Reshaping a minibinder against a Methanosphaera conjugal transfer protein

The surface covered by this 67-residue minibinder ran from the target's N-terminus, along an exposed strand edge and across a sheet face to an arginine-bearing helix. The target was a conjugal transfer protein from an unclassified Methanosphaera, possibly just one domain of it.

Target sequence: MNSDIINTLFSNIDKIHTTQMGIGRIKRNLKLDLDDGDVVDYCIKRISEYDEVVLKGKNYYIHVDDMIFTVNKNSFTIITAHLK

Starting binder: SLSEKERKELRIYFRGLIDAGDYYNMTKKEAAMFALVKEEIEKEPPPEKRVYRYRKGGEAVEVEENQ

Predicted starting complex, target first:
Amino acid sequence: MNSDIINTLFSNIDKIHTTQMGIGRIKRNLKLDLDDGDVVDYCIKRISEYDEVVLKGKNYYIHVDDMIFTVNKNSFTIITAHLK
Amino acid sequence: SLSEKERKELRIYFRGLIDAGDYYNMTKKEAAMFALVKEEIEKEPPPEKRVYRYRKGGEAVEVEENQ
Repeated sequence: MNSDIINTLFSNIDKIHTTQMGIGRIKRNLKLDLDDGDVVDYCIKRISEYDEVVLKGKNYYIHVDDMIFTVNKNSFTIITAHLK
Repeated sequence: SLSEKERKELRIYFRGLIDAGDYYNMTKKEAAMFALVKEEIEKEPPPEKRVYRYRKGGEAVEVEENQ
């Protein structure tokens, strides 16, 4: 059951994407100095290095160091990422 | 002037920000877009209570937030 959330998330990693508003929010929140076109690849790399994955309601919350990535469980859209 | 698809995408985005606790710090553009869908979001059913956790190197657990 719970290992299934990891299997589901990572079997859909090729669908992970974000929005234009999401790119801006992720860069501001995480203080990233990246071109907009590199933000999703950065997020996917960090998500793959997770410490913990929480599925609650409609979203995954992927904890990596002091960061949390929020990913919609149905569309695999990165909604935001922020520091704890 | 927003399509149904665009409205759905905005609802998903802003519901996600609220649920993540990352809804403060909105830009002026974000606040304007939120206003377009705010009432629809407020009418959404309560979130599911069941929480699944998987910690790398540990056992996965299921918890329920009943607070």

The binder's first helix lay against target M21, R25 and I79, while its strand paired with target residues 51 to 55. All structures and outcomes here were computed predictions, and none was measured. Each mutant was built on and compared with the best design so far, the incumbent. Replacements always refer to the binder.

K29→E against the incumbent was a predicted tie. Neither side chain at this second-helix position kept contact with the target, and the lysine stayed.

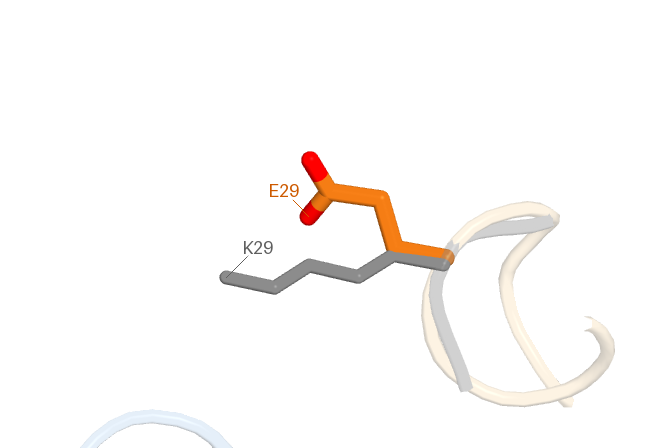
K29→E, with no target residue near enough to draw; close-ups show old side chains in gray, new ones in orange and target residues in blue. In every panel, a dashed line is a polar contact in that particular model; a bond that most other predictions lack is treated as absent in the text.

The mutant bearing V51→M + Y52→F + Y54→Q was predicted to stick better, and became the incumbent. On the binder's strand, Q54 gave up tyrosine's contacts with target S3 and Y50 but hydrogen-bonded to target D4 and the backbone of I5 and I6. An amide suits exposed backbone, which may explain the gain. However, binder M51 also reached target V54, and F52 let go of target N2, so no replacement earned sole credit.

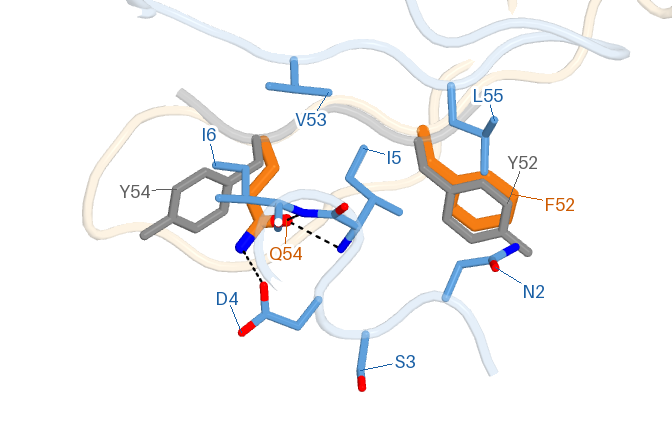
Y54→Q and Y52→F beside target D4, I5, I6 and L55.

A20→L + T27→S + Q54→Y gave a loss in predicted affinity. Binder L20 reached target Y61, but restoring the tyrosine removed the hydrogen bonds to the target's N-terminal segment, a plausible cause. Binder D22 also lost its hydrogen bonds.

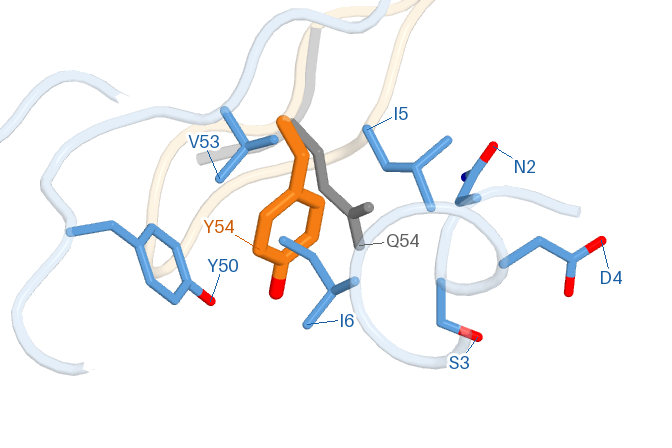
Q54→Y beside target D4, I5, I6 and Y50.

Once F52→W + K56→E + A60→L + E65→V was made, the modelled interaction was undermined. Binder L60 touched target I5, which W52 no longer did. Binder E56 lost the backbone bond to target D51, and V65 could not keep the salt bridge to target K56. The strand pairing may have frayed.

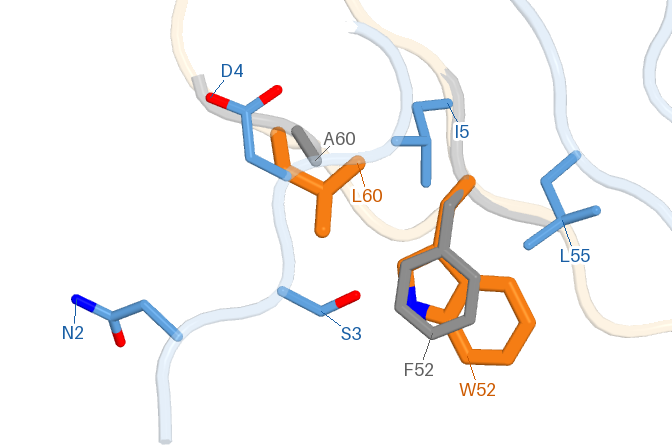
F52→W and A60→L near target S3, I5 and L55.

For D22→M + T27→S + R53→I, the predicted advantage went to the incumbent. Binder M22 still rested on target T80 and H82, and I53 on target V54, but the salt bridges to target R25 and E52 were gone. Nonpolar contact apparently did not make up the difference.

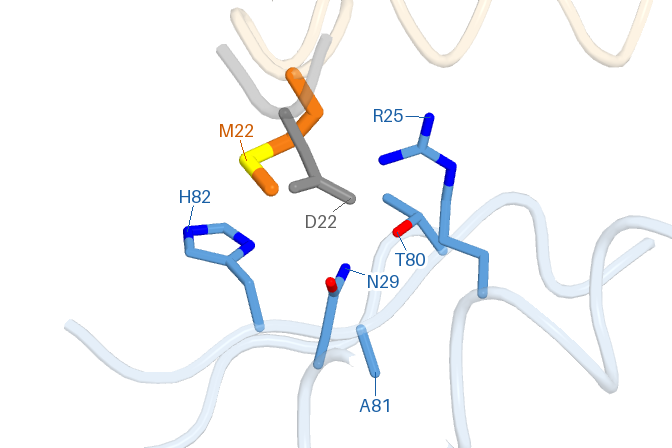
D22→M among target R25, N29, T80 and H82.

The binder bearing D19→E + M26→L + T27→S was expected to hold far worse. In the first helix, E19 gained a hydrogen bond to target N59, while binder R15 sat close to the like charge of target K58. The two loop positions had only grazed the target, so the contacts hardly explained so large a drop.

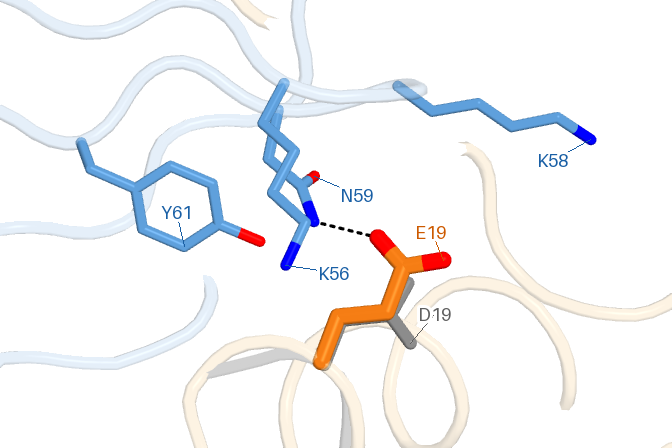
D19→E near target K58, N59 and Y61.

L10→M + Y13→F + F52→Y + R55→K left predicted affinity about level and was not kept. Binder M10 and F13 lay against target M21, while K55 touched target E52 without the former salt bridge. Small gains and losses may have cancelled.

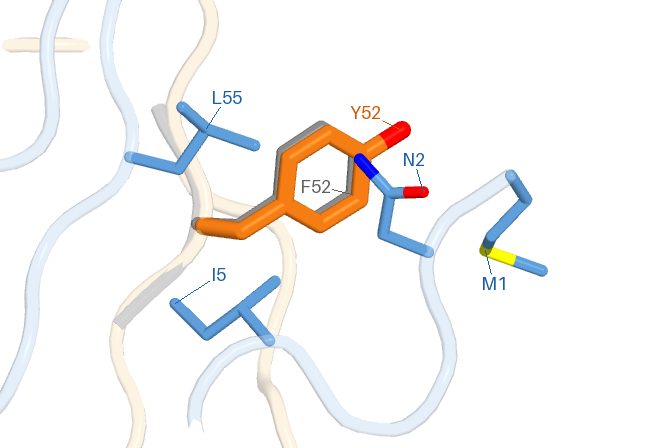
F52→Y beside target M1, I5 and L55.

With D19→E made alone, the modelled interaction weakened. Aspartate had only brushed target N59 and Y61, and the longer glutamate again hydrogen-bonded to N59. An added bond was thus no guarantee of improvement, and the contacts left the cost unexplained.

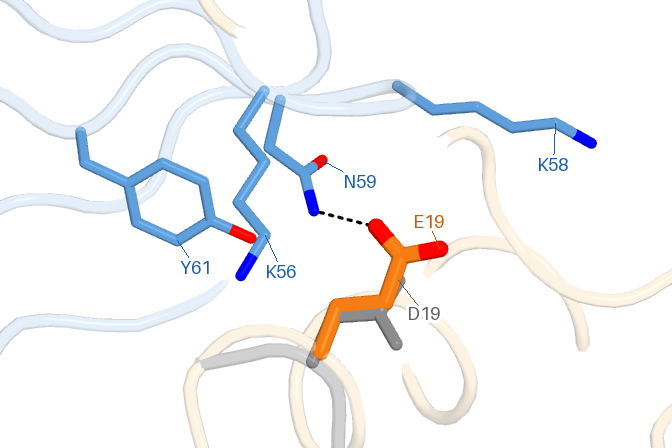
D19→E alone, with target K56, K58, N59 and Y61.

E48→S took the predicted advantage and became the incumbent. This loop position went from skimming target K56 to skimming both K56 and G57. The benefit was probably indirect, since binder M33, F52 and A60 gained contact with target M21, M1 and I5, respectively.

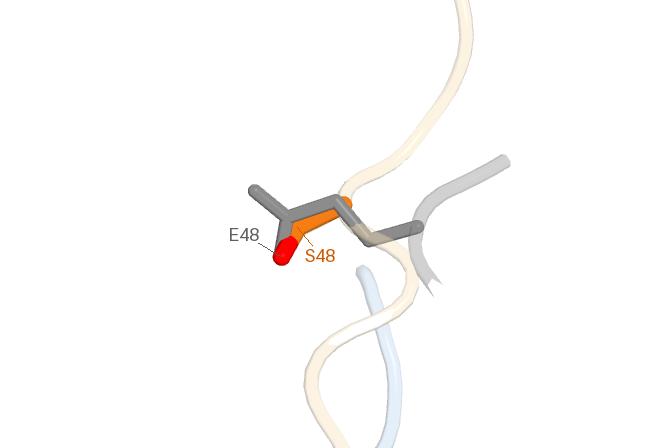
E48→S, with no target residue close enough to show.

The binder bearing K29→E, now on this newer background, was predicted to stick about as well as the incumbent. The position still had no lasting target partner, and the replacement was dropped.

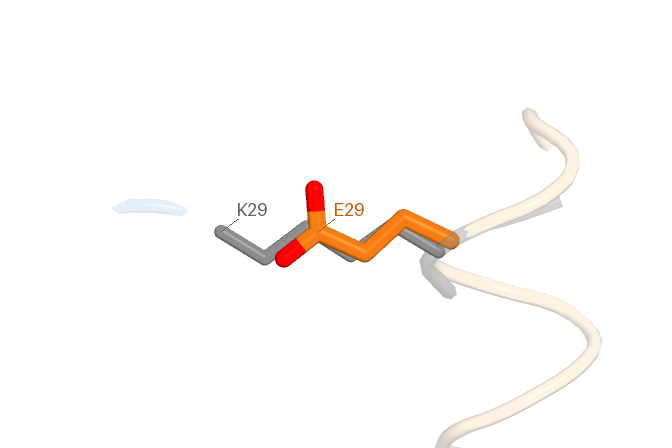
K29→E, with no target residue within drawing range.

L17→S caused a large loss in predicted affinity. From the first helix, leucine had nestled against target R25, I79 and T80, whereas serine offered only a hydrogen bond to R25. As a lone replacement, it was good evidence that this spot needed nonpolar bulk.

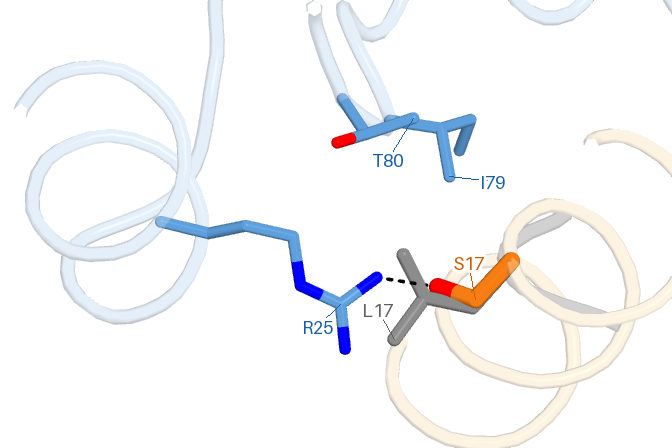
L17→S facing target R25, I79 and T80.

Once R15→L + M26→E + R53→F + R55→Y was made, the computed interaction was badly undermined. Binder E26 gained a salt bridge to target R28, but both strand arginines lost theirs to target E52. Leaving that acid without a countercharge may have contributed.

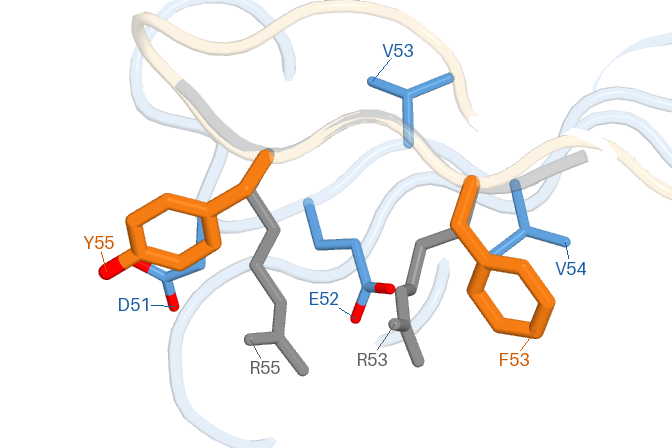
R53→F and R55→Y along target D51, E52, V53 and V54.

For K8→E + D19→E + D22→Q + Y23→F, the predicted advantage went to the mutant, and all four replacements were carried forward. Binder Q22 lay on target T80 and H82 without aspartate's salt bridge or hydrogen bonds, and positions 8 and 23 stayed off the target. Binder E19 now bonded to the backbone of target K58, while A20 shifted from target T70 to Y61. Since D19→E had hurt alone, either its new setting suited it or the other replacements outweighed it.

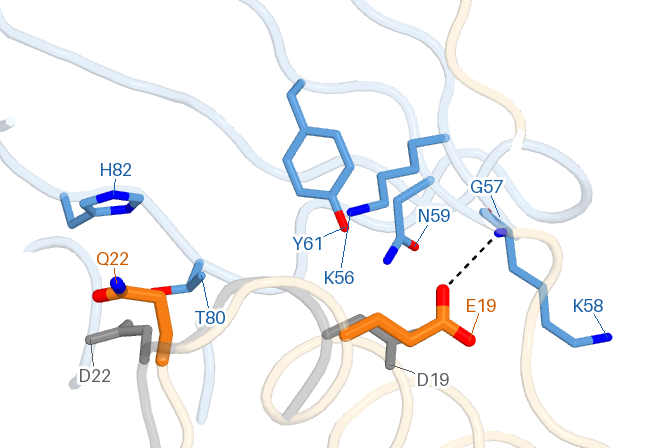
D22→Q and D19→E with target K58, Y61, T80 and H82.

The binder bearing R55→Y was expected to hold about as well as the incumbent, and was not kept. Tyrosine maintained contact with target E52 but lost the salt bridge, perhaps tolerably because binder R53 still supplied one.

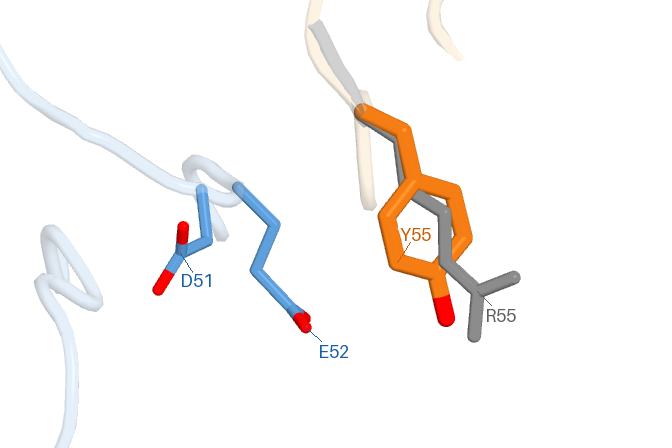
R55→Y beside target D51 and E52.

G16→M + Q22→H + Q54→I + R55→K brought a steep loss in predicted affinity. The binder could not be placed reliably, so its new contacts were unknown. Methionine may have crowded target N59, T70 and I79, which glycine had just cleared, and isoleucine could not supply the side-chain hydrogen bonds of binder Q54.

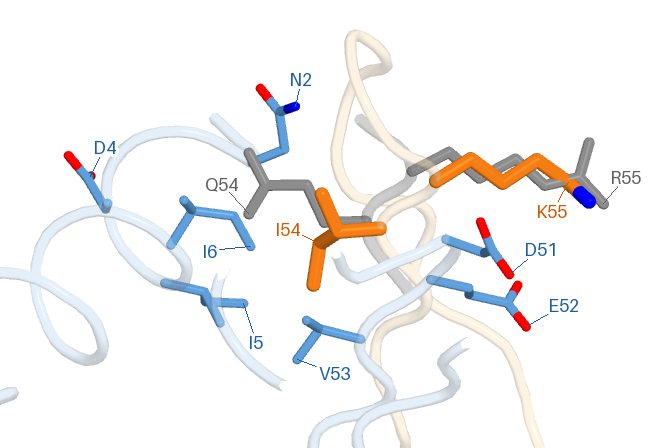
Q54→I and R55→K with target D4, I5, I6 and E52.

After Y24→F + E30→Y + E65→R, the modelled interaction was much weaker. Binder Y30 still touched target M21 but lacked the salt bridges to target R25 and R28, and R65 set a positive charge beside target K56. Spoiled charge pairing seemed a likely cause, though binder F24 also lost a backbone bond to target R25.

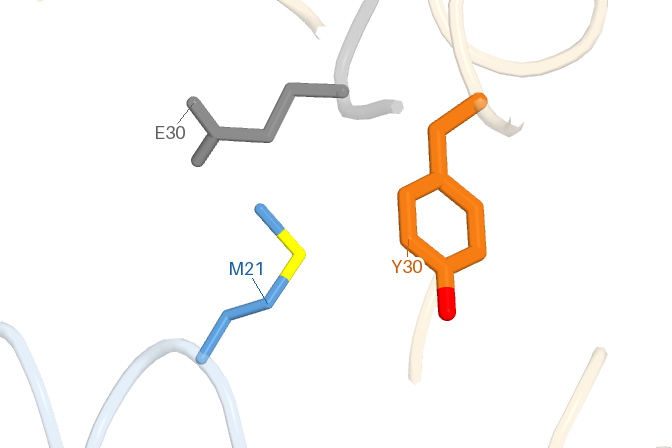
E30→Y near target M21, with the old binder laid onto the new pose.

E64→P against the incumbent came out as a predicted tie and was not kept. Neither residue at this loop position steadily engaged the target.

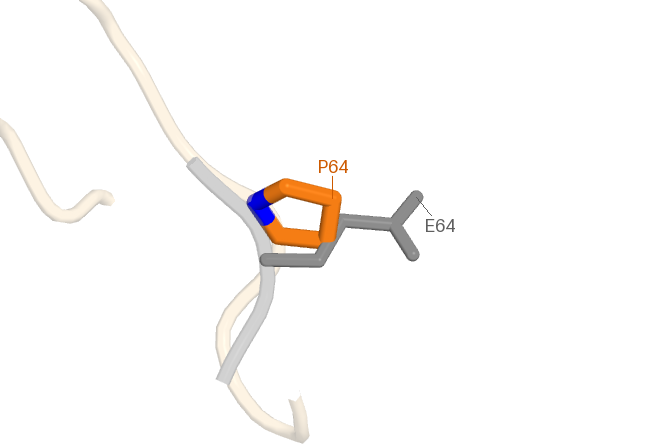
E64→P, with no target residue near enough to appear.

The best design was the one carrying K8→E + D19→E + D22→Q + Y23→F + E48→S + V51→M + Y52→F + Y54→Q. Its predicted binding was far better than the starting binder's, and its interface was modelled with confidence.

Final binder: SLSEKEREELRIYFRGLIEAGQFYNMTKKEAAMFALVKEEIEKEPPPSKRMFRQRKGGEAVEVEENQ

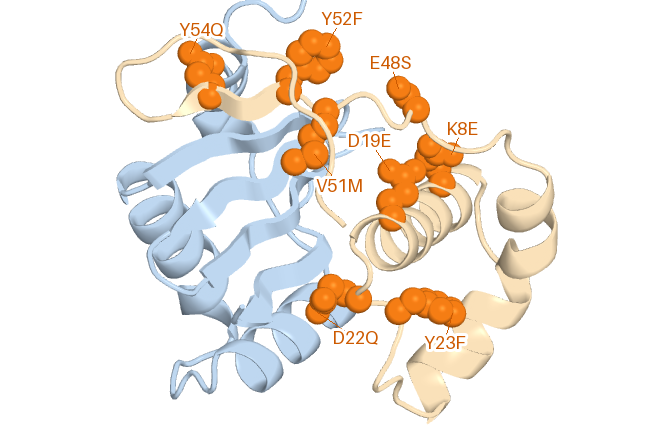
The final complex, with the target pale blue, the binder pale orange and the changed side chains as orange spheres.

Overall, the predictions favored a binder helix with leucine at 17 and an aromatic at 13, covering target M21, R25, I79 and T80. They also favored a strand paired with the target's edge, with glutamine at 54 bonding to target D4, I5 and I6, arginine at 53 facing target E52, and methionine just before it at 51. Acids at binder 30 and 65 matched target R25, R28 and K56, and serine beat glutamate at binder 48. Of these preferences, only those at 17 and 48 were isolated by single replacements.

Binder positions 29, 55 and 64 tolerated the single changes tried, and 22 did not need a charge. The predictions argued against a small polar residue at 17 and against D19→E on its own. More tentatively, they disfavored bulk at 16, losing the amide at 54, removing both strand arginines, and giving up the acids that faced the target's basic residues.